# Substitutions in a nanobody against an AbiEii/AbiGii family toxin

The target was a nucleotidyl transferase AbiEii/AbiGii toxin family protein from Sphingomonadales.

Target sequence: MTEVPTLAVARTFWEKVTILHALHHNGKLREGMSRHYYDVLMLDQAGITNEAMGRIDLLEQVVHNKSLMFADRSASYDTAVVGTLRLSPDGATWEKLERDYGAMSEMFMAAPPKFEALMKGLAAIEGTINGR

Starting nanobody (VHH), numbered sequentially like the target: QVQLQESGGGLVQPGGSLRLSCAASGLTFIIALMSWYRQAPGKERELVATTLLGFPFTQYADSVKGRFTISRDNAKNTVSLQMNSLKPEDTAVYYCNLYPLGSESGEDYWGQGTQVTVSS

All structures and effects on binding were computed rather than measured.

## Trial 1: Leu101Asn

Leu101Asn, placed in the starting design, the first parent, seemed highly unfavorable to predicted binding. In the binder's CDR3, Leu101 had rested against target Asp39 and Leu43, whereas the variant could not be placed reliably. A polar amide was probably a poor partner for that target leucine.

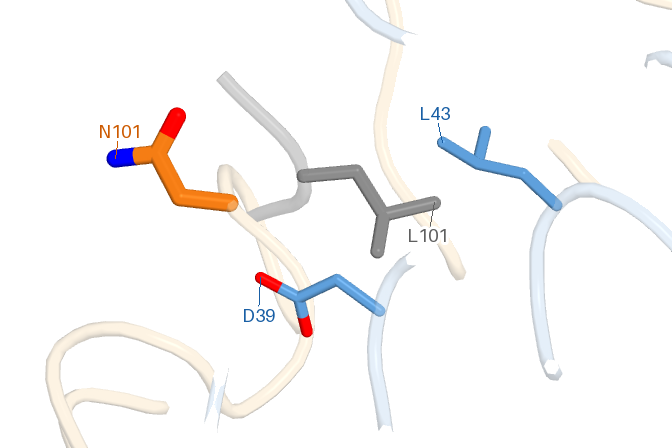
Leu101Asn overlaid on the parent's pose, with the old side chain gray, the new one orange, and target Asp39 and Leu43 blue. Dashes in these pictures mark polar contacts in a single prediction; the text follows the consensus of the predictions, so the two can differ.

## Trial 2: Glu104Asn + Asp108Asn

For Glu104Asn + Asp108Asn, predicted affinity was higher than the parent's, and both CDR3 substitutions were kept. Binder residue 104, previously without a stable contact, now grazed target Arg35. Binder residue 108 exchanged packing against target Phe108 for a hydrogen bond to the target Met107 backbone, plausibly because an amide can donate to a carbonyl whereas a carboxylate cannot. Binder Phe55 also reached target Val9. Either substitution could have supplied the gain.

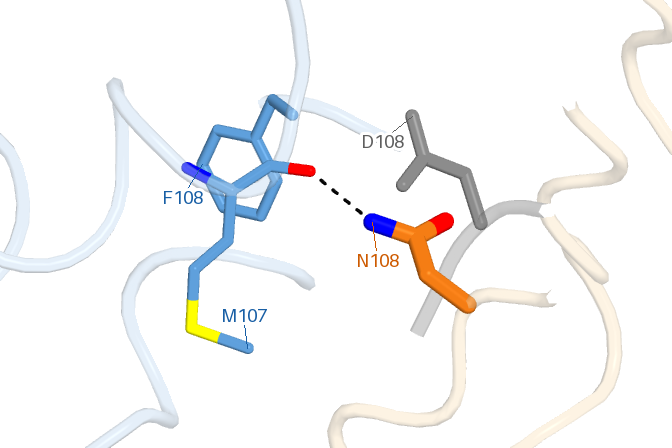
Asp108Asn beside target Met107 and Phe108.

## Trial 3: Tyr99Arg

Within the binder, Tyr99Arg sharply decreased modelled affinity. This CDR3 tyrosine had hydrogen-bonded to target Arg35 and Asp39 while lying against both, along with target Tyr38 and Phe108. Arginine found no lasting contact, the binder shifted, and its framework Tyr37 left target Ala110. A flexible cation may have been ill suited beside target Arg35, despite the nearby aspartate.

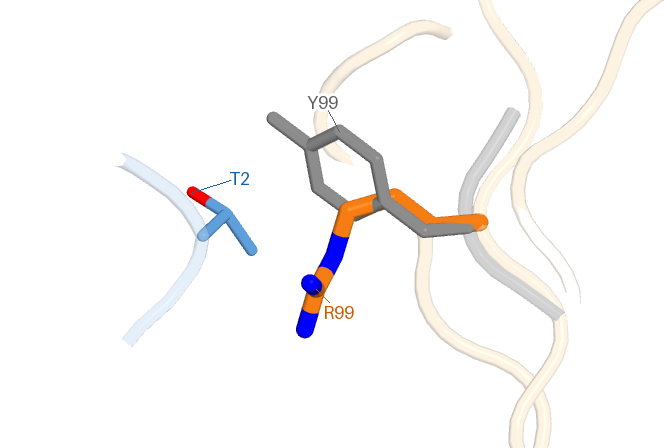
Tyr99Arg with target Thr2, the parent overlaid on the new pose.

## Trial 4: Phe29Gln + Leu33Arg + Phe55Tyr + Phe57His

Phe29Gln + Leu33Arg + Phe55Tyr + Phe57His looked like a much worse binder than the parent in the predictions. In CDR1, Phe29 had touched target Pro5 and Leu33 target Met42. In CDR2, Phe55 had covered target Val9 and Ile48, and Phe57 target Gln45 and Ala46. No dependable pose remained, perhaps because polar groups now faced a largely nonpolar surface.

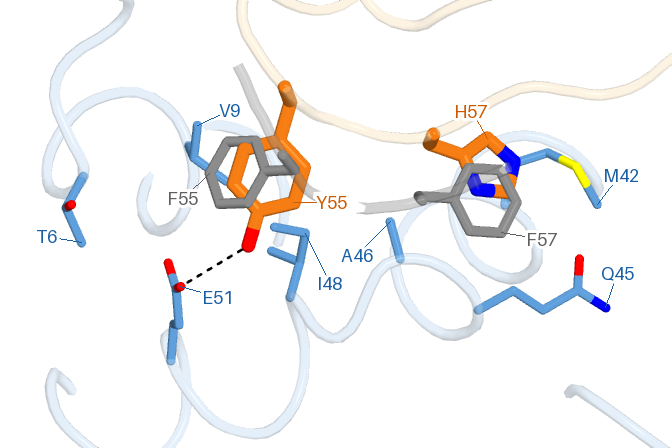
Phe55Tyr + Phe57His with target Thr6, Val9, Met42, Gln45, Ala46, Ile48 and Glu51.

## Trial 5: Leu33Ala + Tyr99Thr + Leu101Ser + Ser105Asp

When Leu33Ala + Tyr99Thr + Leu101Ser + Ser105Asp was compared with the parent, its computed binding was judged far worse. Three side chains covering the target helix from Arg35 to Leu43 shrank, while binder Ser105, whose backbone had bonded to target Arg35, became acidic. The binder's placement turned uncertain, plausibly through the combined loss of packing.

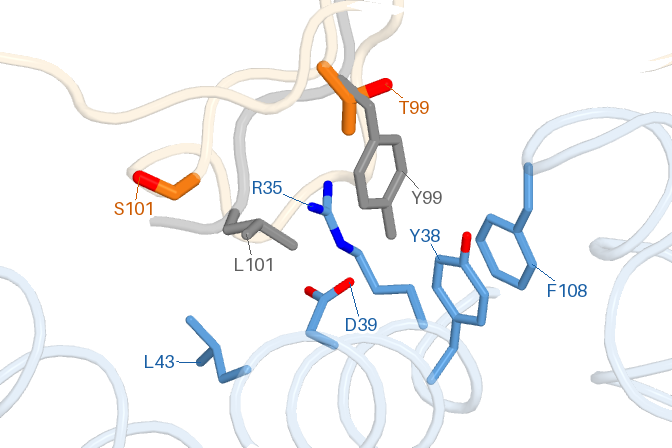
Leu101Ser + Tyr99Thr on the parent's pose, with target Arg35, Tyr38, Asp39, Leu43 and Phe108.

## Trial 6: Leu33Ile + Phe57Met + Tyr99Pro + Pro100Leu

Leu33Ile + Phe57Met + Tyr99Pro + Pro100Leu appeared strongly unfavorable to predicted binding. All four binder positions had contacted the target, Pro100 through a backbone hydrogen bond to target Arg35, and no convincing complex emerged. Moving the proline may have reshaped CDR3, besides removing the tyrosine's ring and hydroxyl.

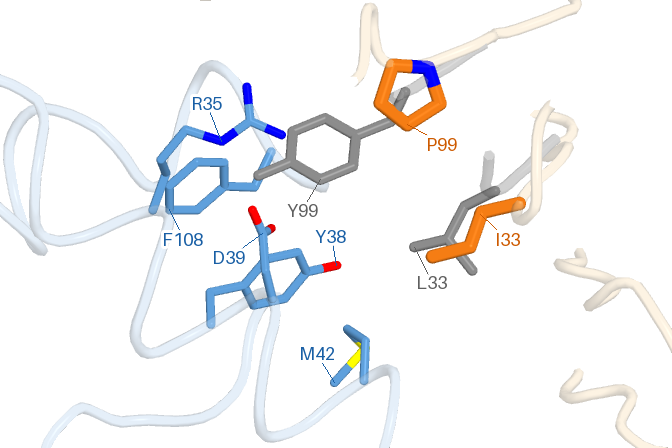
Tyr99Pro + Leu33Ile on the parent's pose, with target Arg35, Tyr38, Asp39, Met42 and Phe108.

## Trial 7: Phe57Leu

With Phe57Leu, expected affinity was lower than the parent's. The binder's ring had spanned target Gln45 and Ala46, but leucine reached only Ala46. This helix end apparently rewarded a broad, flat side chain over hydrophobicity alone.

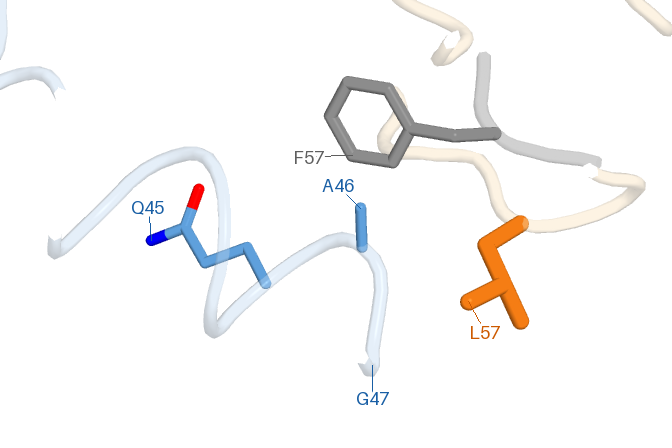
Phe57Leu beside target Gln45, Ala46 and Gly47.

## Trial 8: Tyr99Phe

The Tyr99Phe substitution greatly reduced the binder's predicted affinity. The ring still lay against target Arg35, Tyr38 and Phe108, but both hydrogen bonds vanished, as did packing against target Asp39. Since only the hydroxyl was removed, its bonds to that charged pair were probably central to the interface.

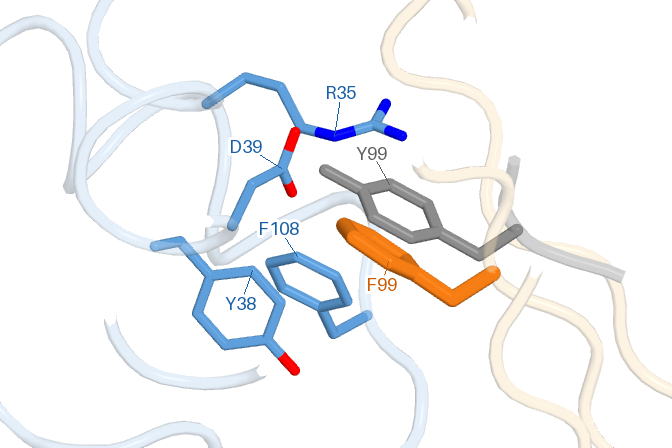
Tyr99Phe among target Arg35, Tyr38, Asp39 and Phe108.

## Trial 9: Tyr99Ile + Asn104Asp

As modelled, Tyr99Ile + Asn104Asp looked like a far poorer binder than the parent. The variant had no trustworthy pose. Binder Asn104 had only brushed target Arg35, so the likelier cause was isoleucine, which offers neither ring nor hydroxyl, although the two substitutions were not separated.

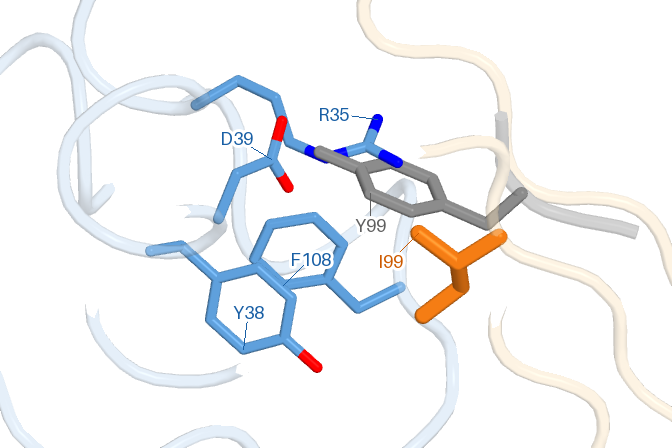
Tyr99Ile with target Arg35, Tyr38, Asp39 and Phe108.

## Trial 10: Leu33Tyr + Phe55Leu

Set against the parent, Leu33Tyr + Phe55Leu was judged worse in computed binding. Binder residue 33 left target Met42 to lie against target Arg35 and hydrogen-bond to Asp39. Binder residue 55 kept target Ile48 but traded Val9 for Ala46. The pose moved, taking binder Phe57 from target Gln45 and Ala46 to Met42. The new hydroxyl may have drawn the binder out of register, though the smaller residue 55 could also have contributed.

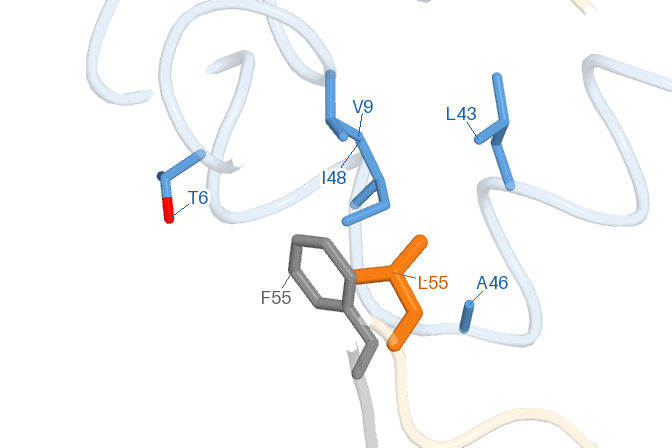
Phe55Leu with target Thr6, Val9, Leu43, Ala46 and Ile48.

## Trial 11: Ile31Val

Ile31Val seemed favorable to predicted binding and was carried forward. The shorter CDR1 side chain kept target Ala8 and Val9 and released Thr12, while binder Tyr37 gained a hydrogen bond to the target Ala110 backbone. Trimming one carbon may have let the binder seat more comfortably.

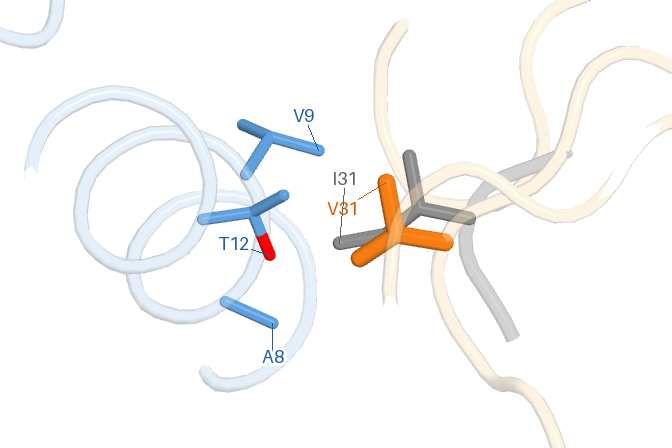
Ile31Val beside target Ala8, Val9 and Thr12.

## Trial 12: Ser105Thr

For Ser105Thr, predicted affinity was similar to the parent's, and the substitution was not kept. The CDR3 backbone hydrogen bond to target Arg35 gave way to a glancing contact, suggesting that this bond contributed little.

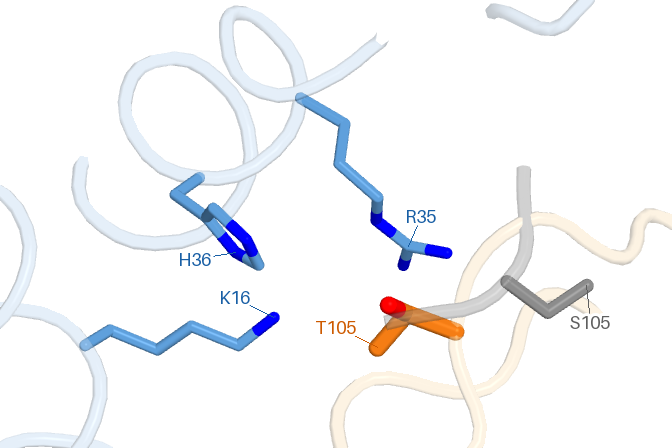
Ser105Thr with target Lys16, Arg35 and His36.

## Trial 13: Tyr99Phe + Asn108Asp

Within the binder, Tyr99Phe + Asn108Asp decreased modelled affinity steeply. The pair removed the groups that had bonded to target Arg35, Asp39 and the Met107 backbone, and no reliable pose was found. Tyr99Phe alone had already been very costly, so the missing hydroxyl may have sufficed.

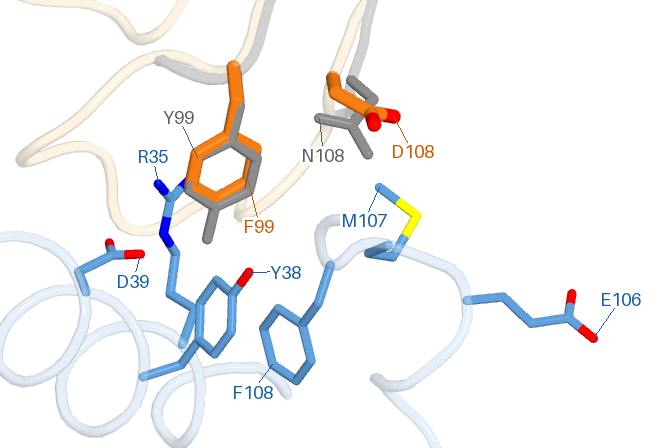
Tyr99Phe + Asn108Asp on the parent's pose, with target Arg35, Tyr38, Asp39, Glu106, Met107 and Phe108.

## Trial 14: Phe55Leu + Tyr99Trp

Phe55Leu + Tyr99Trp looked like a weaker binder than the parent in the predictions. Binder Leu55 kept target Val9 and gained Met1, but lost Ile48 and Glu51. Binder Trp99 lay against target Arg35, Tyr38 and Phe108 and hydrogen-bonded only to Asp39. Retaining an aromatic donor might explain why the loss was milder than in other variants lacking Tyr99.

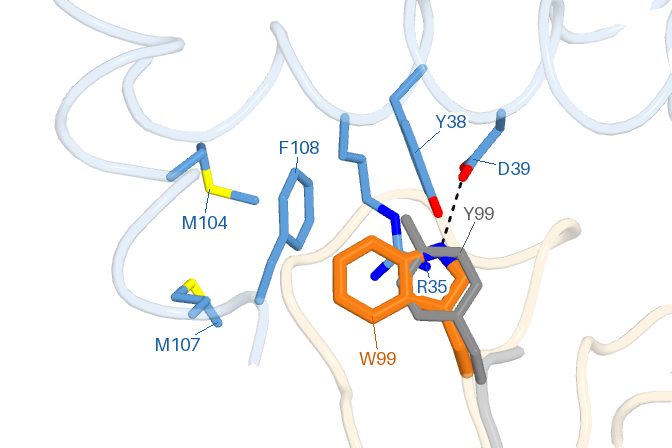
Tyr99Trp among target Arg35, Tyr38, Asp39, Met104, Met107 and Phe108.

## Trial 15: Gly102Asp + Gly106Ser

Compared with the parent, Gly102Asp + Gly106Ser was judged better in computed binding and became the new parent. Binder residue 102 still only skimmed target Thr12, and binder residue 106 added target Met104 to its faint contacts with Arg35 and Met107. These contacts did not explain the gain, though replacing two glycines may have stiffened CDR3.

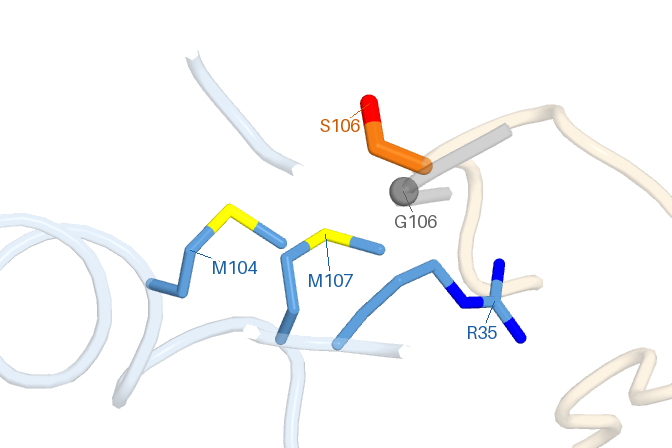
Gly106Ser near target Arg35, Met104 and Met107.

## Trial 16: Leu33Phe + Leu53Ser + Ser105Thr + Asn108Leu

Placed in the parent, Leu33Phe + Leu53Ser + Ser105Thr + Asn108Leu appeared favorable to predicted binding, and all four were retained. Where binder Leu33 had touched only target Met42, phenylalanine also reached Leu43, Ala46 and Met109, a nonpolar patch suited to a plain ring. In CDR2, previously unengaged residue 53 met target Val4, and the neighboring Gly54 backbone bonded to target Thr6.

Binder Thr105 kept the backbone bond to target Arg35, while binder Leu108 replaced a hydrogen bond with packing against target Met107. The broader packing was an attractive explanation, but no substitution could be credited individually.

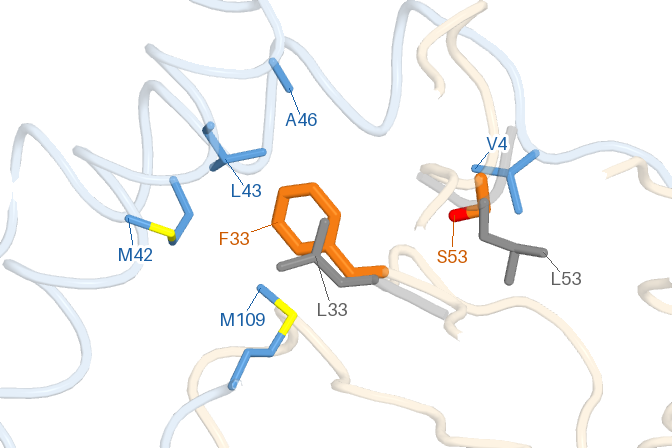
Leu33Phe + Leu53Ser with target Val4, Met42, Leu43, Ala46 and Met109.

## Trial 17: Ile30Glu + Leu108Asn

With Ile30Glu + Leu108Asn, expected affinity was about the same, so the parent stayed. Binder residue 30 in CDR1 went from grazing target Val4 to resting on Ala8, and binder Asn108 bonded to the backbones of target Met107 and Phe108. Binder Tyr37 and Gly54 lost their hydrogen bonds to the target, so gains and losses may have cancelled.

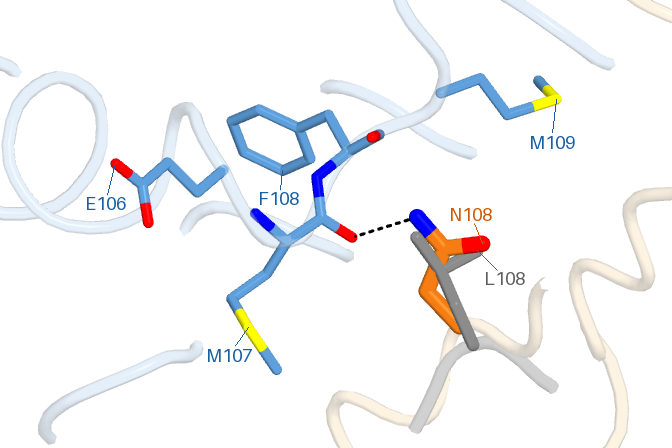
Leu108Asn beside target Glu106, Met107, Phe108 and Met109.

## Trial 18: Phe57Arg + Asp102Leu

Phe57Arg + Asp102Leu greatly lowered the binder's predicted affinity. Binder Arg57 still contacted target Ala46, and binder residue 102 merely exchanged a light touch on target Arg35 for one on Lys16. The contacts left so large a loss unexplained, though replacing a ring with a charge against alanine may have been costly.

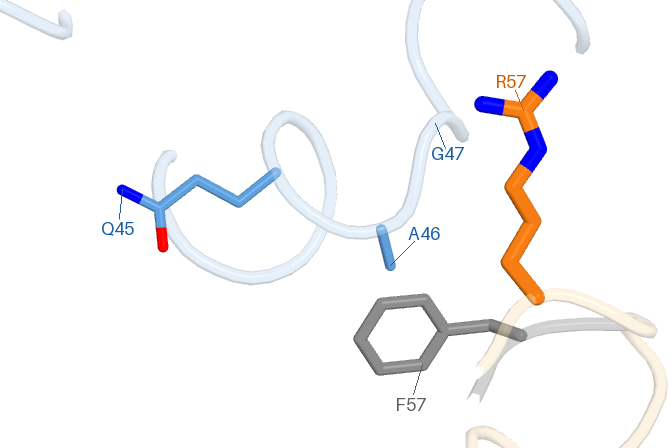
Phe57Arg beside target Gln45, Ala46 and Gly47.

## The final design and what the target wanted

The best design came from trial 16 and was predicted to bind far better than the start, with a confidently modelled interface. It carried Ile31Val + Leu33Phe + Leu53Ser + Gly102Asp + Glu104Asn + Ser105Thr + Gly106Ser + Asp108Leu.

Final sequence: QVQLQESGGGLVQPGGSLRLSCAASGLTFIVAFMSWYRQAPGKERELVATTLSGFPFTQYADSVKGRFTISRDNAKNTVSLQMNSLKPEDTAVYYCNLYPLDSNTSELYWGQGTQVTVSS

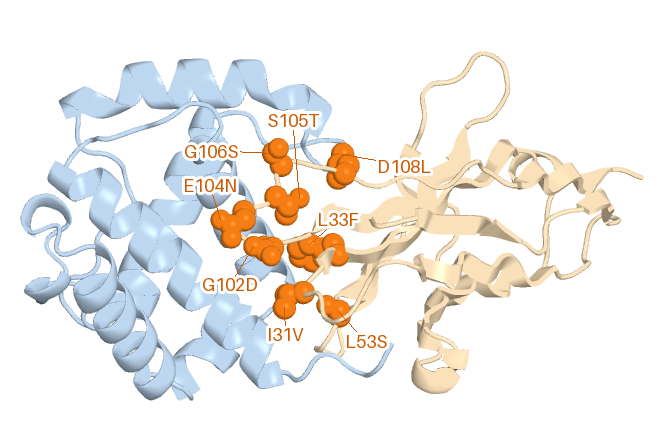
The final complex, with the target pale blue, the binder pale orange and side chains differing from the start as orange spheres.

Above all, the predictions favored tyrosine at binder position 99, hydrogen-bonded to target Arg35 and Asp39. Around it they favored nonpolar binder side chains: Leu101 against target Leu43, Phe57 over target Ala46, and a compact Val31 against target Ala8 and Val9. Combined substitutions also supported, less directly, binder Phe33 on the patch around target Met42 and binder Phe55 on target Ile48. Binder position 105 accepted serine or threonine, and position 108 appeared to accommodate asparagine or leucine beside target Met107.

The changes to avoid, by these predictions, were replacing binder Tyr99 even with another aromatic residue, shrinking the CDR2 phenylalanines, and putting polar or charged side chains at the binder's central packing positions 33, 55, 57 and 101.